Mutating a nanobody against an acyl carrier protein

The target is acyl carrier protein from Adhaeribacter: MRPKKVLLNEKSVYNRIKTEWQISEEFPQLKKMPLKKLGVSALEINWLLNTMEGEYQCNIVENNVSLGMPLEDFVHIIMQANGQ

The starting nanobody, numbered sequentially along its chain: QVQLVESGGGSVQAGGSLRLSCAASGNISSILVMGWFRQGPGKEREGVASINTDRGNTYYTDSVKGRFTISQDNAKNTIYLQMNSLKPEDTAMYFCAGLARNRRARSGSRGADYWGRGTQVTVSS

Predicted starting complex, target first:
């Protein structure tokens, strides 16, 4: 039996990503950084998305993810899957 | 412990194909994601393809989409990378890699918890 849907907020998604990908930078343009420039791998993206789908009981469409996209667009994809 | 052993590397002319294999052994139930990194001459190591071992979801870096296909045979604890329409820029050492289910925060690793020794792929023009 899967648990009830857990609500997301944008700040918690950013904090989870910073923790999982060890992003320590606190510069103003972090949200605009392409995923490629953050040093993340295809495996790390897959791991994060799959893990969050299980935790928040959502379905994230991986085909919409590109390494060239800014971090904010990646977060938006996650938020949309949670119904945001 | 997890051991990852690659095979299938070699030399091929541009436009050709190769199929890489990676057999996993040891505590394989601890692996959630498997995939392939590559490192070309003078370049940083990059992740190129991944598969979630539970769900079968795949993700590819943009430069290999449509040309490379990752797959798994769970009975053999093996993943494959079918590489078609190979280009000279695909020349690299290819590493099998894995991510643990209970992944610790990154501690200097560049994208994976478990690593194979690598297999060379050389594409001549």
């Amino acid at each position: 039996m899967r648990p009830k849907k857990v609500l997301l907020n944008e700040k918690s998604v950013y904090n989870r990503i910073k923790t999982e990908w060890q992003i320590s930078e606190e510069f103003p343009q972090l949200k605009k950084m392409p995923l490629k420039k953050l040093g993340v791998s295809a495996l790390e993206i897959n791991w994060l998305l799959n893990t969050m789908e299980g935790e928040y009981q959502c379905n994230i469409v991986e085909n919409n993810v590109s390494l060239g996209m800014p971090l904010e667009d990646f977060v938006h994809i996650i938020m949309q899957a949670n119904g945001q | 412990q997890v051991q990852l052993v690659e095979s299938g590397g070699g030399s091929v002319q541009a436009g050709g194909s190769l199929r890489l294999s990676c057999a996993a052994s040891g505590n394989i139930s601890s692996i959630l994601v498997m995939g392939w990194f590559r490192q070309g001459p003078g370049k940083e190591r990059e992740g190129v393809a991944s598969i979630n071992t539970d769900r079968g979801n795949t993700y590819y870096t943009d430069s290999v989409k449509g040309r490379f296909t990752i797959s798994q045979d769970n009975a053999k604890n093996t993943i494959y990378l079918q590489m078609n329409s190979l280009k000279p820029e695909d020349t690299a050492m290819y590493f099998c890699a894995g991510l643990a289910r209970n992944r610790r925060a990154r501690s200097g690793s560049r994208g994976a918890d478990y690593w194979g020794r690598g297999t060379q792929v050389t594409v001549s023009s």

All structures, and all gains or losses in binding, are computed rather than measured.

1. Does Y59F+R101L leave binding intact? Yes, and predicted binding improves. In CDR2, Phe59 keeps tyrosine's contacts with target Ala42, Ile45 and Val65 and adds Asn46, while CDR3 residue 101 only grazes target Trp47 before and after. Neither mutation can be credited alone, and both enter the parent sequence, the best design so far.

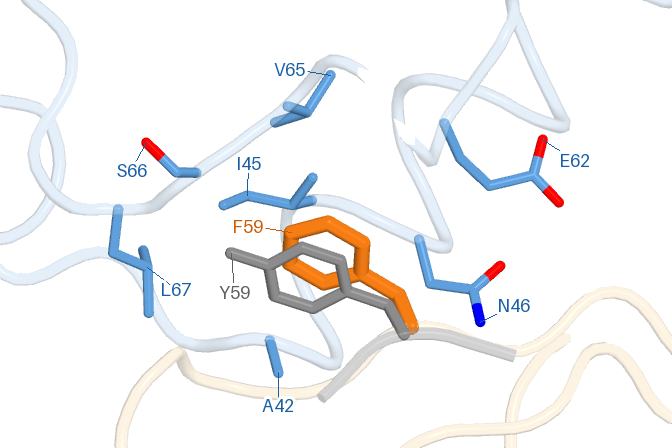
Y59F near target Ala42, Ile45, Asn46 and Val65, with the old side chain gray, the new one orange and target residues blue. In every panel, a dashed line is a polar contact in that particular model; only those that persist from model to model count as bonds in the text.

2. Should N57K be considered a downgrade from the parent sequence? No, it is a predicted upgrade, and it is kept. This CDR2 residue retains its backbone hydrogen bond to target Asn46. It trades a bond to target Asn50 for salt bridges with Glu53 and Glu62 and hydrogen bonds to Asn59 and the Ile60 backbone. Lysine's reach and charge appear to suit this acidic patch.

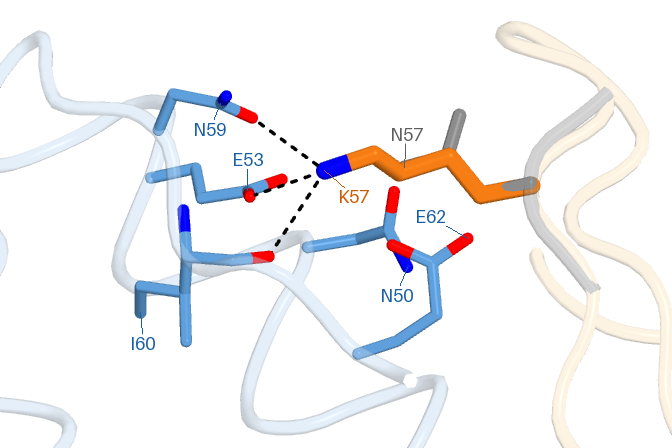
N57K with target Asn50, Glu53, Asn59, Ile60 and Glu62.

3. Would you estimate that I51T+R106K improves, impairs or maintains binding? It likely improves it, by the prediction, and both mutations stay. CDR2 residue 51 still only brushes target Asn46, and CDR3 residue 106 loses its contact with target Gln22. Binder Arg110 takes up that contact and Asn52 bonds to target Asn46, though Lys57 loses its bridge to target Glu62. Any benefit seems indirect.

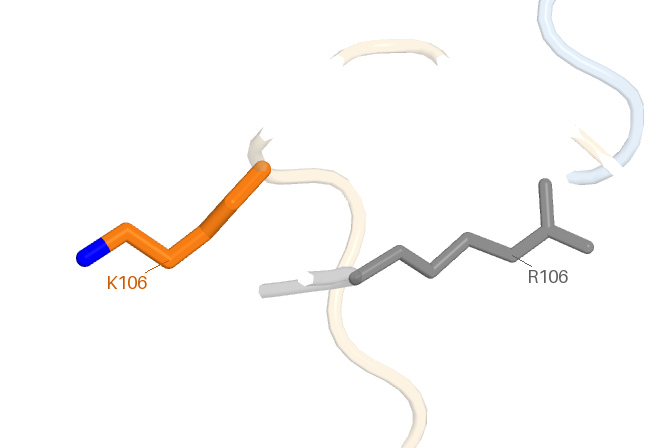
R106K, with the old binder laid onto the new pose.

4. How does T58S+G108T look for binding? Promising: modelled binding improves, and both are carried forward. Ser58 in CDR2 stays at the margin of the interface, and Thr108 in CDR3 makes no lasting contact. The gain may come from elsewhere, as binder Asn52 and Arg55 form hydrogen bonds to target Asn50.

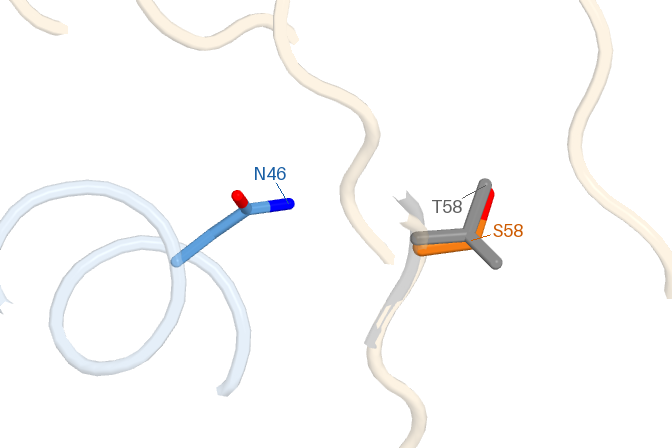
T58S beside target Asn46.

5. With D54R+K57R, would you call the result a stronger or weaker binder? Much weaker, as predicted, so the parent sequence stands. Arg57 keeps most of lysine's contacts, but Arg54 loses the hydrogen bond and packing that Asp54 has with target Asn50. That loss, or crowded positive charge in CDR2, may be responsible.

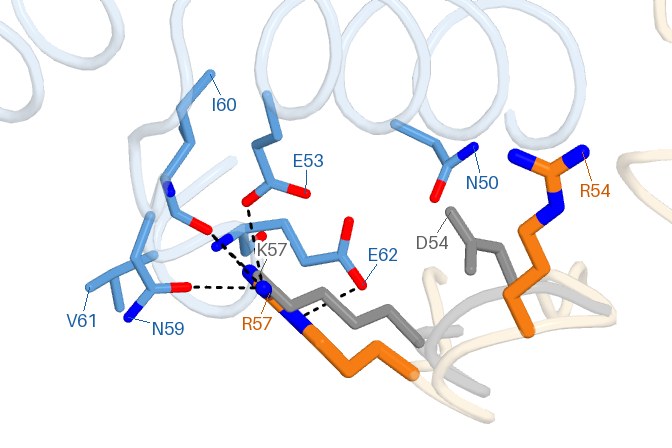
D54R+K57R with target Asn50, Glu53, Ile60 and Glu62.

6. What does R55L+F59Y do to affinity for the target? It sharply lowers predicted affinity, and the pair is dropped. No reliable pose emerges. In the parent sequence, Arg55 of CDR2 bonds to target Asn50 and pairs with Glu53, which a leucine side chain cannot do, but this step does not separate the two mutations.

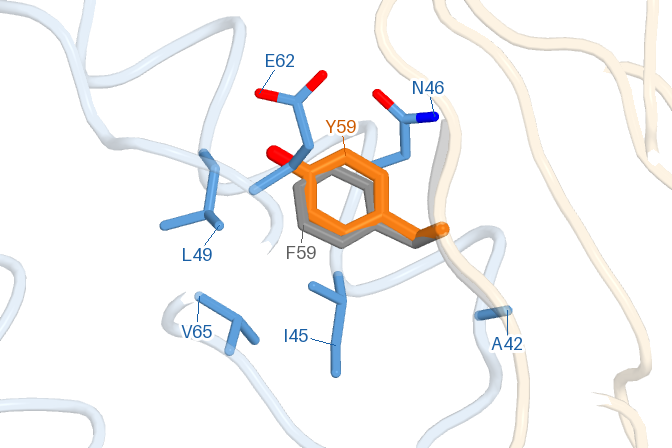
F59Y laid onto the earlier pose, near target Ile45, Leu49 and Val65.

7. Does L32V+F59W leave binding intact? No, it severely impairs computed binding and is discarded. Val32 in CDR1 still lies against target Trp47. Phe59 contacts target Ile45, Asn46, Leu49, Glu62 and Val65, whereas Trp59 keeps only Glu62. The pose shifts and hydrogen bonds to the target's Ala42 backbone disappear, suggesting that the larger ring does not fit.

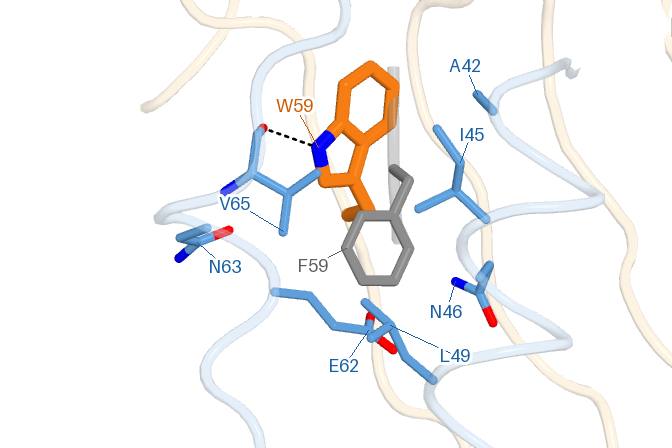
F59W with target Ile45, Leu49, Glu62 and Val65.

8. Is the L32Q+K57N variant a downgrade from the parent sequence? Yes, a large predicted downgrade, so it is set aside. Gln32 keeps the contact with target Trp47. Asn57 bonds to target Asn46, Asn50 and Glu62 but gives up Glu53, Asn59 and Ile60. This reverses step 2, so losing lysine probably contributes.

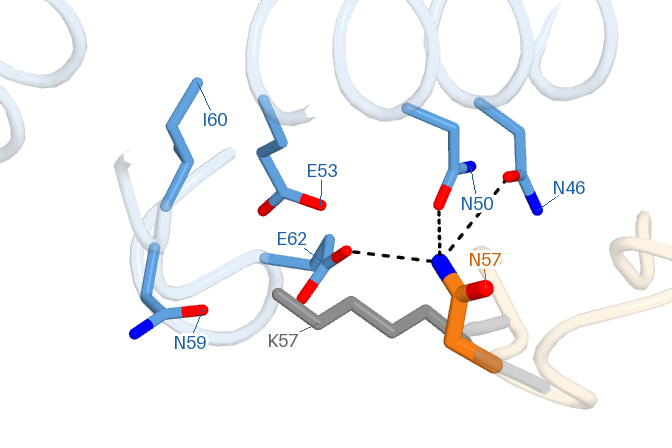
K57N with target Asn46, Asn50, Glu53 and Glu62.

9. Is V33Y likely to improve, impair or maintain binding? It is predicted to impair it greatly, and valine stays. Val33 in CDR1 nestles among target Leu43, Asn46 and Trp47. The variant cannot be placed with confidence, plausibly because tyrosine needs more room than this site offers.

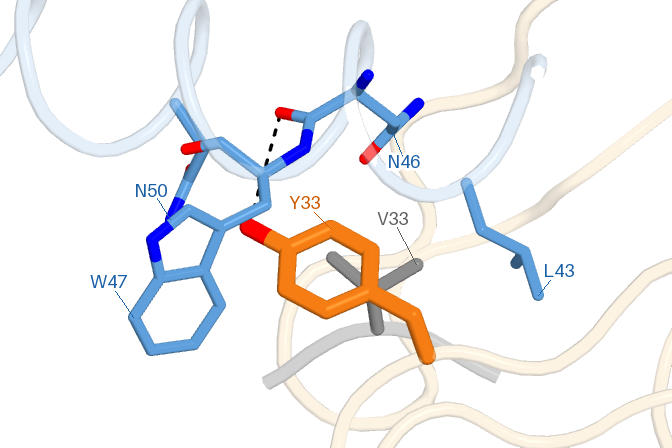
V33Y with target Leu43, Asn46, Trp47 and Asn50.

10. How does binding look with D54L+L99F? Very poor: modelled binding deteriorates steeply, and neither is kept. Leu54 cannot make aspartate's hydrogen bond to target Asn50, and Phe99 in CDR3 may crowd target Leu43 and Trp47, where leucine rests. Without a dependable pose, either could be the cause.

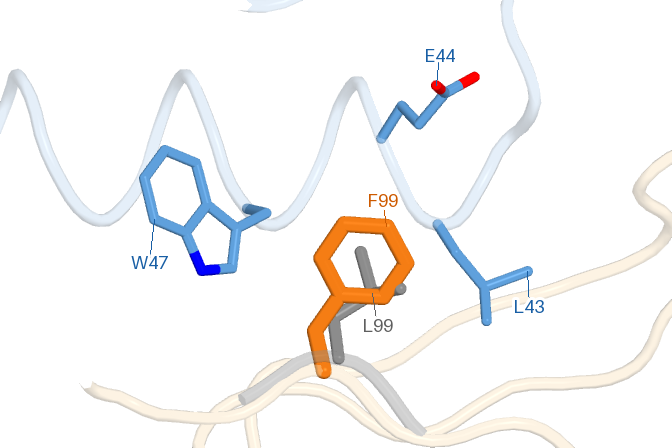
L99F laid onto the earlier pose, near target Leu43, Glu44 and Trp47.

11. Would L32Y+N52D make a stronger or weaker binder? A far weaker one is expected, so the parent sequence holds. Tyr32 reaches beyond target Trp47 to Asn50 and Thr51, but Asp52 in CDR2 loses asparagine's hydrogen bonds to target Asn46 and Asn50. Binder Asp54 and Arg55 also lose bonds to Asn50. Aspartate lacks the amide donor, which may unsettle this network.

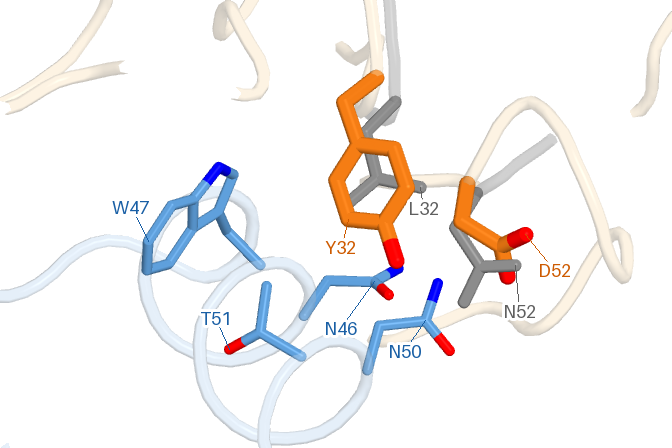
L32Y+N52D with target Asn46, Trp47, Asn50 and Thr51.

12. What happens to affinity with L32F+R55K? Predicted affinity falls, and the pair is left behind. Phe32 adds contacts with target Asn50 and Thr51. Lys55 preserves the salt bridge to target Glu53 but loses arginine's hydrogen bonds to Asn50, so charge alone may not suffice. The larger ring at 32 could also contribute.

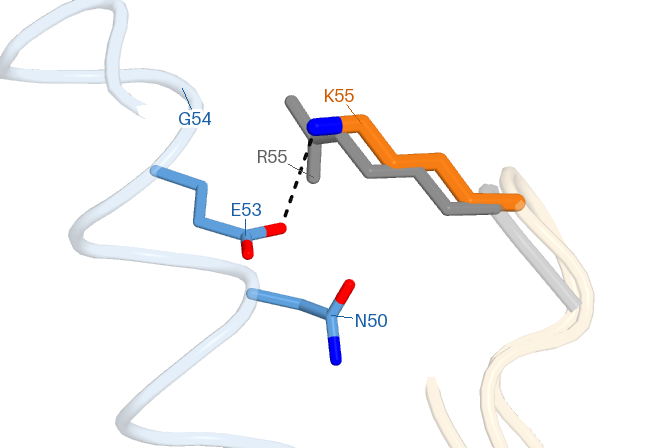
R55K with target Asn50, Glu53 and Gly54.

13. Does binding survive S50Y intact? No, computed binding suffers badly, and serine stays. Ser50 in CDR2 bonds to target Asn46 and the Ala42 backbone while touching Leu43. The variant has no trustworthy pose, and a bulky ring probably cannot fit so close to the target.

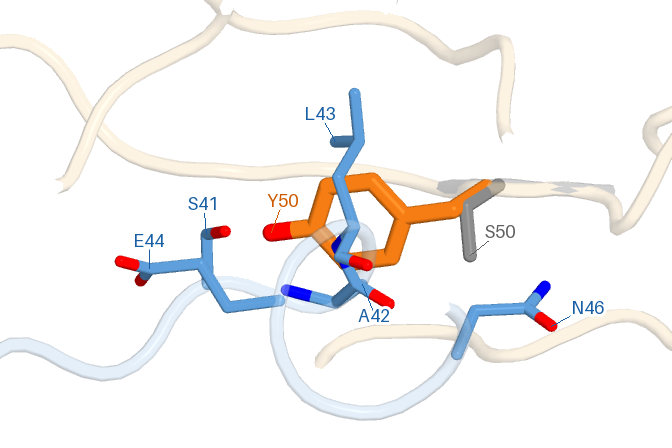
S50Y laid onto the earlier pose, near target Ala42, Leu43 and Asn46.

14. Should M34V+K57Q count as a downgrade? Yes, the prediction is a steep downgrade, and neither is adopted. CDR1 residue 34 hardly reaches target Leu43 in either form. Gln57 retains only the backbone bond to target Asn46, losing all of lysine's other contacts, which again suggests that positive charge matters here.

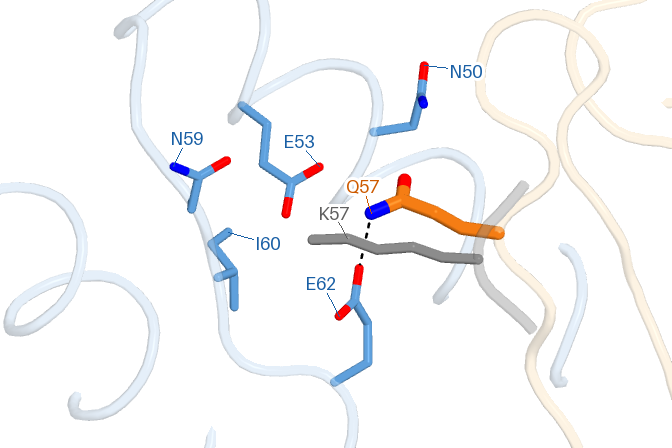
K57Q with target Glu53, Asn59, Ile60 and Glu62.

15. Do you expect F59S to improve, impair or maintain binding? It likely impairs it severely, according to the prediction, and is rejected. No convincing pose is found. Serine is presumably too small and polar to replace a ring that covers target Ile45, Leu49 and Val65.

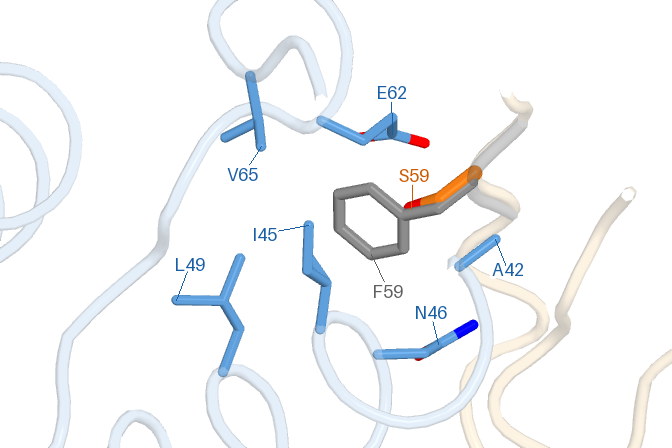
F59S laid onto the earlier pose, near target Ile45, Leu49 and Val65.

16. How does F59Y alone look for binding? Promising: predicted binding improves, and tyrosine returns to the parent sequence. Tyr59 touches the same target residues as phenylalanine, and binder Lys57 gains packing against target Glu53, though the contacts do not clearly explain the gain. In hindsight, R55L is the likelier cause of the loss in step 6, and Y59F may not have driven step 1.

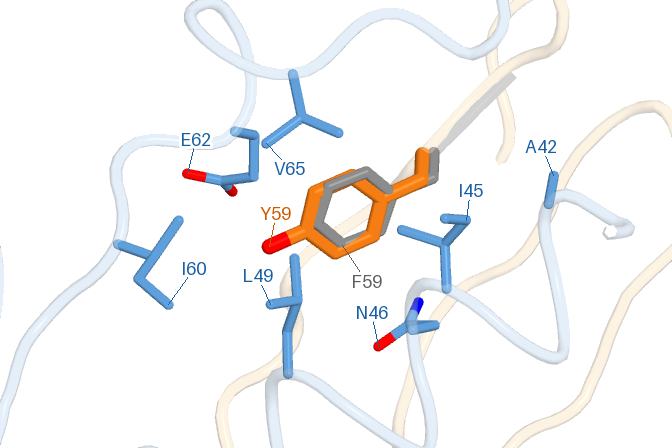
F59Y with target Ile45, Asn46, Leu49, Glu62 and Val65.

17. If G35S+K106I were made, would the binder be stronger or weaker? Far weaker in the prediction, so both are discarded. Gly35 in CDR1 only skims target Leu43, Lys106 has no stable contact, and the variant's pose is uncertain. The contacts leave this result unexplained.

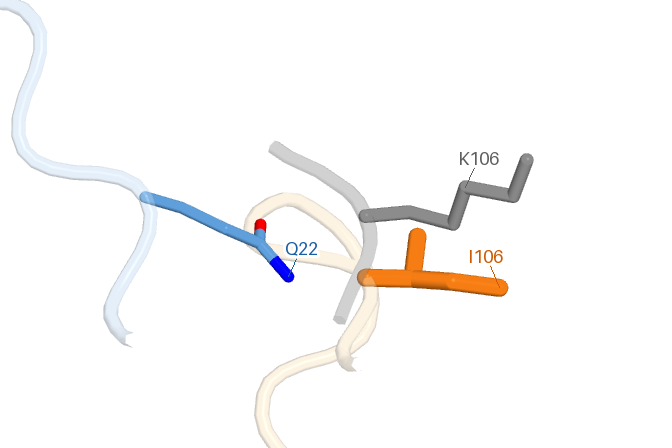
K106I laid onto the earlier pose, near target Gln22.

The best design comes from step 16 and carries I51T+N57K+T58S+R101L+R106K+G108T. It has a confidently modelled interface and is predicted to bind far better than the start.

Its sequence is: QVQLVESGGGSVQAGGSLRLSCAASGNISSILVMGWFRQGPGKEREGVASTNTDRGKSYYTDSVKGRFTISQDNAKNTIYLQMNSLKPEDTAMYFCAGLALNRRAKSTSRGADYWGRGTQVTVSS

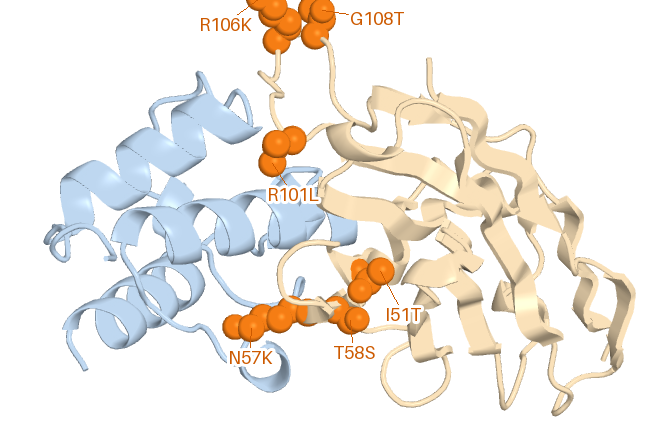
The final complex, with the target pale blue, the binder pale orange and side chains that differ from the start as orange spheres.

The predictions favor a binder anchored by CDR2. Position 57 does best with lysine reaching toward target Glu53 and Glu62. Position 59 calls for a single aromatic ring over target Ile45, Leu49 and Val65, with tyrosine preferred in the final design. A small Ser50 and the polar set of Asn52, Asp54 and Arg55 supply hydrogen bonds around target Asn46 and Asn50. Outside CDR2, aliphatic Leu32, Val33 and Leu99 cover the patch formed by target Leu43 and Trp47. Binder Arg104 and Arg110 pair with target Glu20 and Glu44, though neither is tested by mutation.

The clearest things to avoid are bulky tyrosine at binder positions 33 and 50 and serine at 59. Paired mutations also argue, less directly, against tryptophan at 59, phenylalanine at 99, a neutral residue at 57 and any disruption of the hydrogen bonds to target Asn50.